# Side-chain changes in a nanobody designed against a mycobacterial ferredoxin

The target was ferredoxin from Mycobacteriaceae, with the sequence: MSRCRVTIDIARCAGIGMCEGLAPDLFEVDDDDGRAHLHGDLVDASRLAELDAVVAACPTRSVTVELLG

The starting nanobody, numbered sequentially rather than by an antibody scheme, was: QVQLQESGGGVVGPGGSLRLACAFSGRTVNLEIEAWFRQTPGEERDFVAAILISLGRISYGDFVEGRFTITRDNAKNTVNLQMNFLKPEDTADYYCAAVIRLGRFRFEWYWGQGTQVTVSS

Folding the sequences together gives this model.
Amino acid sequence: MSRCRVTIDIARCAGIGMCEGLAPDLFEVDDDDGRAHLHGDLVDASRLAELDAVVAACPTRSVTVELLG
Amino acid sequence: QVQLQESGGGVVGPGGSLRLACAFSGRTVNLEIEAWFRQTPGEERDFVAAILISLGRISYGDFVEGRFTITRDNAKNTVNLQMNFLKPEDTADYYCAAVIRLGRFRFEWYWGQGTQVTVSS
Repeated sequence: MSRCRVTIDIARCAGIGMCEGLAPDLFEVDDDDGRAHLHGDLVDASRLAELDAVVAACPTRSVTVELLG
Repeated sequence: QVQLQESGGGVVGPGGSLRLACAFSGRTVNLEIEAWFRQTPGEERDFVAAILISLGRISYGDFVEGRFTITRDNAKNTVNLQMNFLKPEDTADYYCAAVIRLGRFRFEWYWGQGTQVTVSS
């Protein structure tokens, strides 16, 4: 099965948390630094549409997704 | 469809203040994000401020440095940007934007036409 690598540019992230709202099992906005963090950076490619939505909805364009394989 | 109209731009001296307003009309159901961006000629739009509607969470771009405040007026259906301590670097065309959910994984961005802010020395 193909995997996706998800990357967050923490320096660009403003912590609005659209990613957390869309995929709370993958993304969490940390109360301490106010930025989004990943629970794991490799995700099954079956979730690509969901990840593409996270990318598209991010106001700071801080999330990128690379299909591996 | 959602329509967005900015107002409040103008010319101000360094250290001055301006208040921008963004009026929303048309369909505003499933509104997820209300935001302000800015753009100078030849550059990509830069993030200024946003409200995530579901949580009331507010975020600012780092360059704001506490000088701008985004607020929502539910009665007027507007989103406002109070800009204080303006610098020449803040000169730009300011755009309001909205993110609308159209489906489970479908979102669409809507943009106003922009309002010019000029901070002259």

All structures and changes in binding described here were computed, and none was measured.

## The rim of the interface

The first step made the change L31I in CDR1, and the predicted effect was positive. Neither leucine nor isoleucine held a steady contact with the target, and elsewhere the binder's S59 lost a hydrogen bond to the backbone of target I16. The contacts therefore did not explain the gain, although a side chain branched close to the backbone may have influenced the shape of the loop. The I31 design became the template, the best design so far and the basis for further changes.

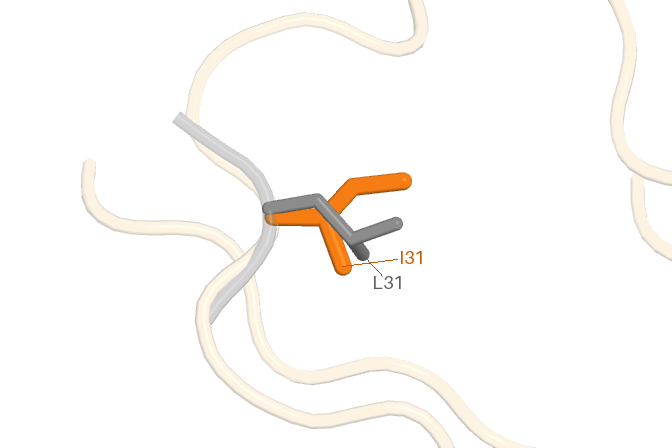
L31I is shown with the old side chain in gray and the new one in orange; target residues, blue in these close-ups, are too distant to be drawn here. Dashes in these pictures mark polar contacts in a single prediction; the description keeps to bonds found in a majority of the models.

R104L and F105Y, made together in CDR3, scored about level with the template. The binder's R104 had only grazed target L22, and leucine found no lasting partner. At position 105, tyrosine kept phenylalanine's contacts with A49 and E50 on a target helix and also reached A53. The wider contact brought no evident benefit in this pairing, and the template was unchanged.

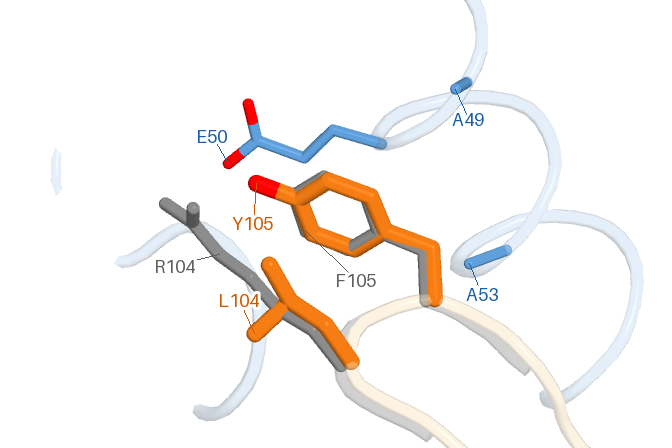
R104L and F105Y are shown with target residues A49, E50 and A53.

## CDR2 and the target loop around I16

The next step combined L52F with S59V, and the design scored far below the template. It could not be placed on the target with confidence, so only the old contacts offered clues. The binder's L52 had rested against target I16, while S59 had touched A14 and I16 and hydrogen-bonded to the A14 backbone. Valine has no hydroxyl for that bond, and phenylalanine may have crowded the loop. Either could have been responsible, and neither was kept.

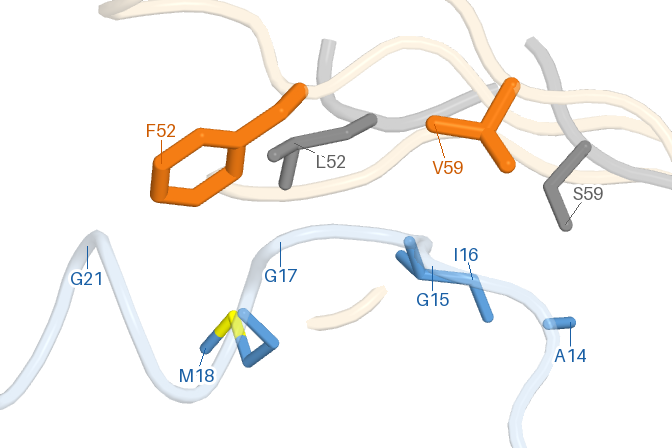
L52F and S59V are shown with target residues A14, G15, I16, G17, M18 and G21.

For I51Y in CDR2 with R101K in CDR3, the predicted effect was negative. Tyrosine at 51 merely brushed target I16, as isoleucine had, and the shorter lysine at 101 gave up arginine's marginal contact with target L22. Such small differences hardly accounted for the result. Position 51 may have mattered more for supporting CDR2 than for meeting the target. Both changes were discarded.

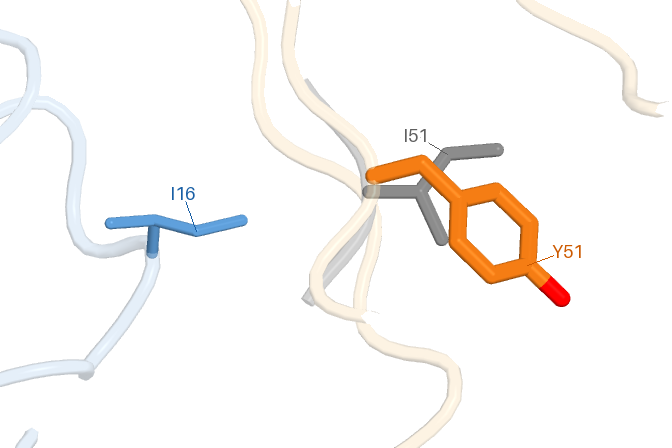
I51Y is shown with target residue I16.

## The target's M18 and the helix facing CDR3

I33F in CDR1 and F107Y in CDR3 were together predicted to be damaging. Phenylalanine at 33 retained isoleucine's contacts with target M18 and P59 and added I16, whereas tyrosine at 107 kept target L22 and A53 but lost M18 and A57.

The rest of the interface also shifted. The binder's F47 exchanged target P59 for I16, L52 met target G17, and V99 met target M18. The binder's S59 lost both its packing and its hydrogen bond with target A14. This suggested that added bulk had displaced the binder, though the effect could not be assigned to one change. The template stood.

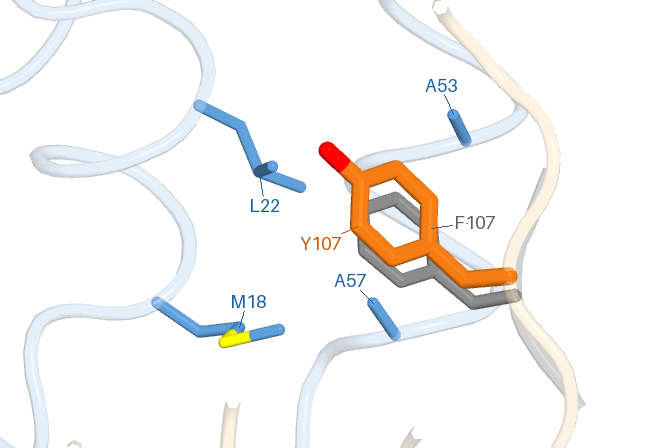
F107Y is shown with target residues M18, L22, A53 and A57.

F105Y was then made alone and was predicted to be tolerated, with no clear gain or loss. The ring again lay against target A49 and E50 and extended to A53. The site apparently had room for a hydroxyl without rewarding it, and the template kept F105.

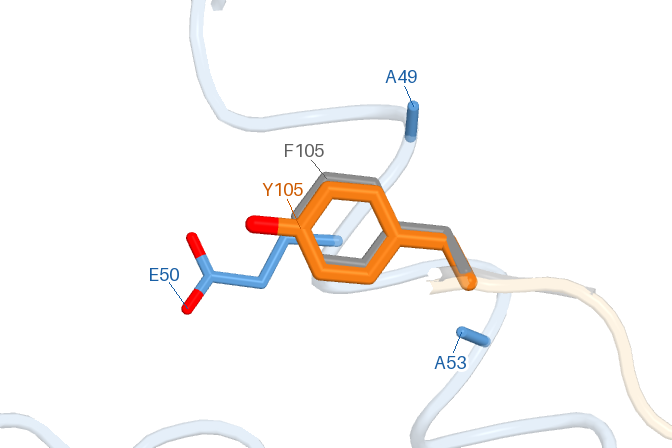
F105Y is shown with target residues A49, E50 and A53.

A design carrying I58F in CDR2 and F105M in CDR3 scored below the template. Position 58 lost its faint contact with target I16. Methionine at 105 held target E50 and gained A53 but let go of A49. A flexible chain may have covered this helix less well than a flat ring, although I58F could equally have caused the decline. Neither change was carried forward.

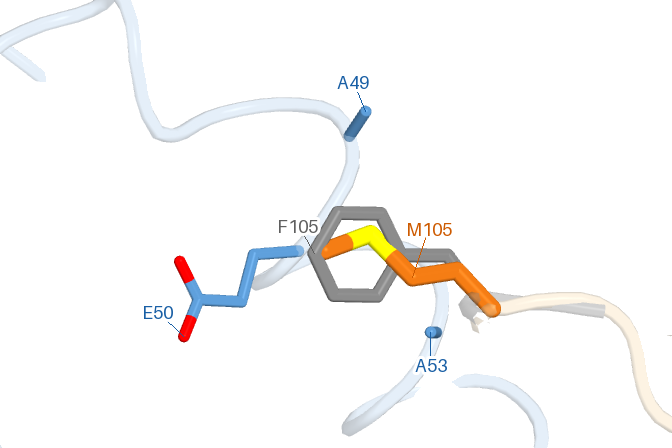
F105M is shown with target residues A49, E50 and A53.

When I33Y was paired with R57I, the predicted effect was strongly negative. No reliable arrangement of the complex emerged. In the template, the binder's R57 had formed a salt bridge with target E20, hydrogen-bonded to the I16 backbone and lain against I16 and V29. An isoleucine side chain can supply neither polar interaction. Tyrosine meanwhile put a large, partly polar ring where I33 had met the nonpolar target residues M18 and P59. Both were plausible causes, and both were dropped.

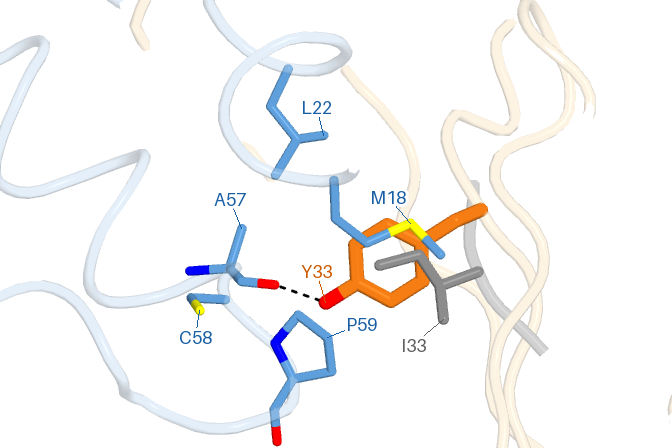
I33Y is shown with target residues M18, L22, A57, C58 and P59.

V99L and F105Y, both in CDR3, were predicted to be advantageous. Valine at 99 had made no steady contact in the template, but leucine, longer by one carbon, reached target M18 and A57. Y105 touched target A49, E50 and A53 as before. Because F105Y alone had been neutral on the same template, the gain was most reasonably attributed to V99L, which probably filled a hydrophobic gap. Both changes entered the template.

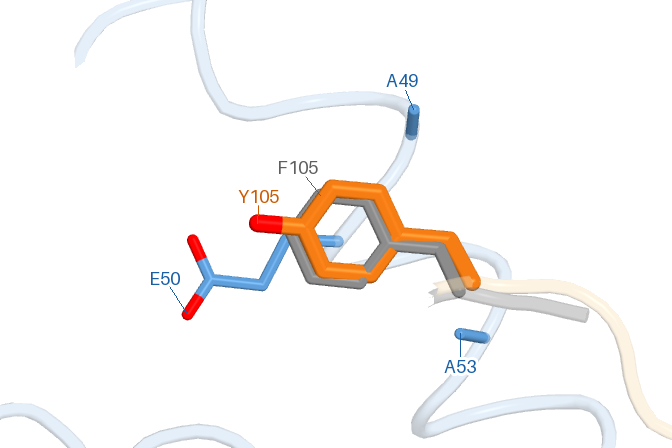
F105Y is shown with target residues A49, E50 and A53.

The following step introduced L99N, F107L and W109R, and the predicted effect was severely negative. The binder's position on the target became uncertain. L99 had contacted target M18 and A57, and F107 had spanned target M18, L22, A53 and A57. W109 had leaned on target P59 while hydrogen-bonding to the A56 backbone. Bringing an amide and a charge to this largely nonpolar surface, while removing aromatic rings, probably undid the CDR3 patch. The individual contributions could not be separated, and the template was retained.

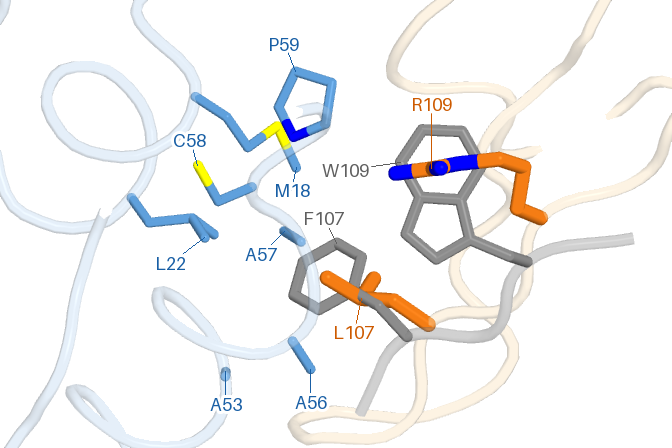
F107L and W109R are shown with target residues M18, L22, A53, A56, A57, C58 and P59.

## The CDR loops and their margins

With E32Y in CDR1 and R57K in CDR2, the design scored below the template. Tyrosine at 32 touched target M18, as glutamate had. Lysine at 57 stayed against target I16, but its backbone hydrogen bond moved from I16 to G15, and both the E20 salt bridge and the V29 contact disappeared. Positive charge alone thus seemed unable to replace arginine's reach and broad guanidinium group, though E32Y may have shared in the loss. Neither was adopted.

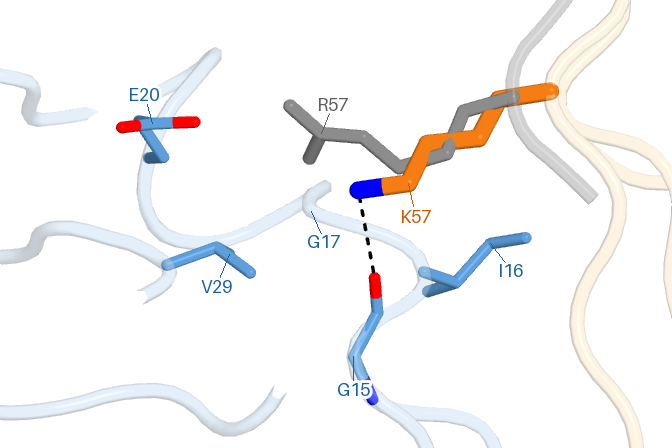
R57K is shown with target residues G15, I16, G17, E20 and V29.

N30S, in CDR1, had an essentially neutral predicted effect. Neither asparagine nor serine engaged the target steadily, consistent with an exchange of small polar residues away from the contact surface. N30 remained in the template.

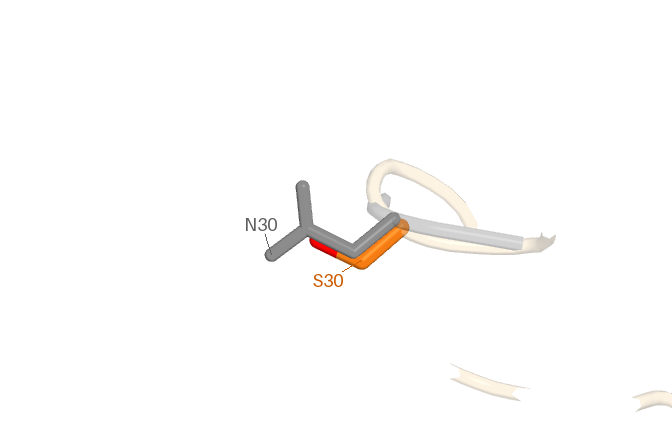
N30S is shown with no target residue close enough to be drawn.

F107V, made alone, scored about the same as the template. Valine kept target A53 and A57 and added A56, but no longer reached M18 or L22. Other contacts also lapsed: binder L52 with target M18, binder Y105 with target A53, and the salt bridge from framework D62 to target R35. The contacts did not explain why these losses cost so little. The ring was apparently dispensable in this setting, which also cautioned against blaming F107L for the earlier collapse. The template kept F107.

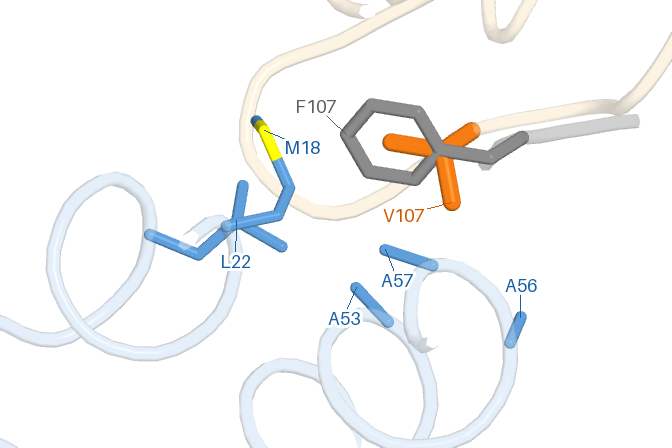
F107V is shown with target residues M18, L22, A53, A56 and A57.

E32S, L55I and R104L, one in each CDR, together scored above the template. Serine at 32 preserved glutamate's contact with target M18. Positions 55 and 104 had no stable target contact before or after, and the binder's L52 lost its contact with target M18. No new interaction accounted for the gain. Removing a negative charge near an acidic target may have helped, and R104L had seemed neutral earlier, but no change was isolated here. All three passed into the template.

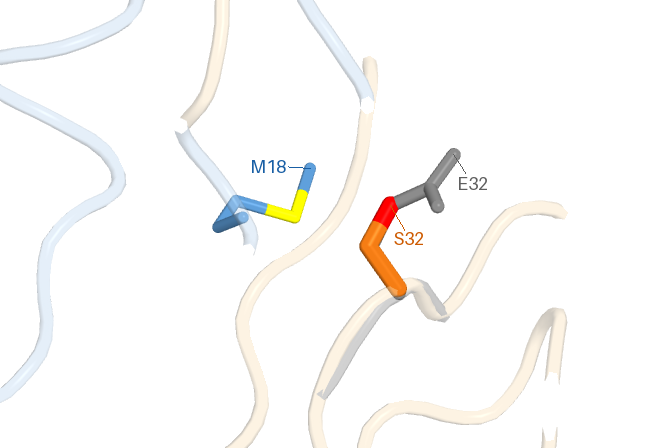
E32S is shown with target residue M18.

The combination of S32F and I51L was predicted to be damaging. Phenylalanine at 32 met target M18 as serine had, and leucine at 51 remained at the fringe of target I16. The one contact lost lay elsewhere, between the binder's R57 and target V29. A ring at 32 and a replacement of I51 had each appeared in a poorer design before, so either might have disturbed the neighboring residues. Both were set aside.

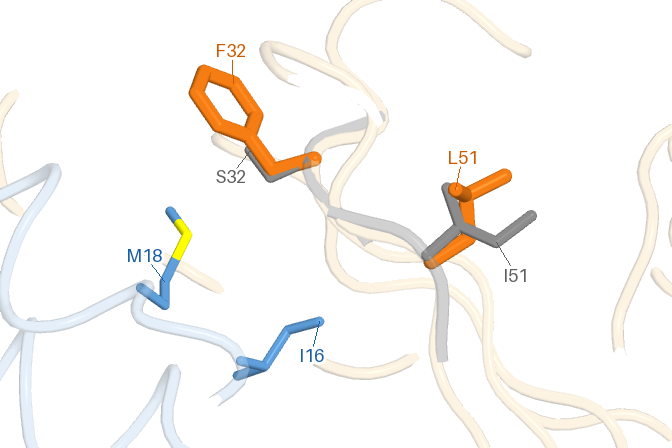
S32F and I51L are shown with target residues I16 and M18.

S59L and Y105L together scored far below the template. The resulting complex was too uncertain for its contacts to be read. Leucine at 59 removed the hydroxyl that had bonded to the backbone of target A14 and added bulk beside A14 and I16. Leucine at 105 removed the ring that had covered target A49, E50 and A53. The result echoed the designs containing S59V and F105M without distinguishing the two positions, and the template was left as it was.

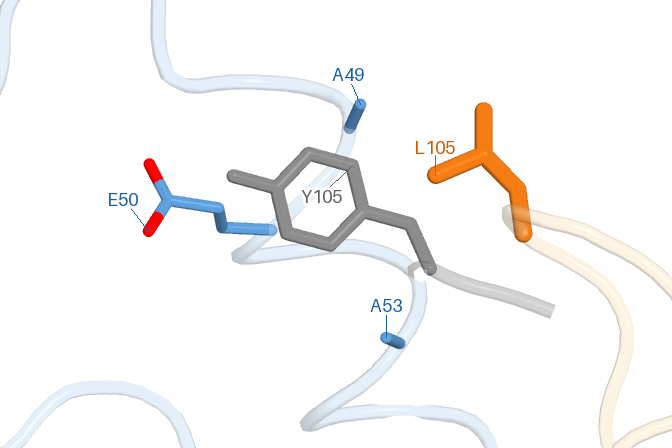
Y105L is shown with target residues A49, E50 and A53.

## What the target asks of a binder

The best design carried L31I, E32S, L55I, V99L, R104L and F105Y. It scored far above the starting nanobody, and its interface was predicted with confidence. Its sequence was: QVQLQESGGGVVGPGGSLRLACAFSGRTVNISIEAWFRQTPGEERDFVAAILISIGRISYGDFVEGRFTITRDNAKNTVNLQMNFLKPEDTADYYCAALIRLGLYRFEWYWGQGTQVTVSS

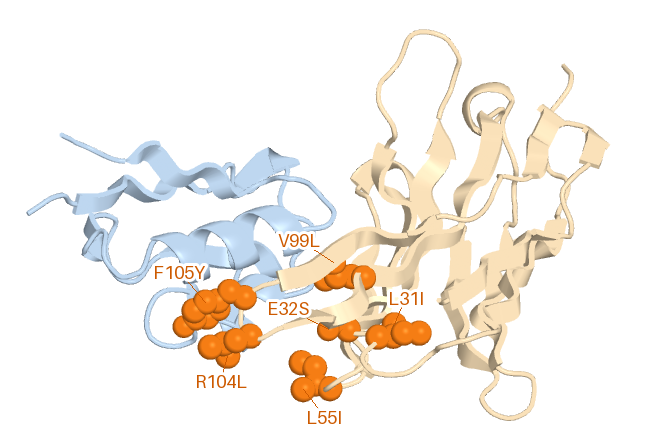
The whole final complex is shown with the target in pale blue, the binder in pale orange and the side chains that differ from the start as orange spheres.

The predictions favored nonpolar cover for the target's M18, P59 and alanine-rich helix. On the binder, this came from I33, L99, F107 and W109, with framework F37 and F47 against target P59. Leucine at 99 was the best-supported gain in contact. Position 105 accepted phenylalanine or tyrosine, and position 107 accepted phenylalanine or valine.

At the target's A14 to E20 stretch, the predictions favored precise polar partners: arginine at 57 for E20 and the I16 backbone, and serine at 59 for the A14 backbone. The binder's A50 and L52 supplied nonpolar contact with target I16, and D62 paired with target R35. At the rim, isoleucine was preferred at 31, and serine at 32 belonged to the best combination.

The predictions argued against aromatic rings at binder positions 32, 33, 52 and 58, replacement of I51, R57 or S59, nonaromatic residues at 105, and asparagine at 99 with arginine at 109. Each of these was tried only alongside other changes, so they remained cautions rather than established effects of single residues.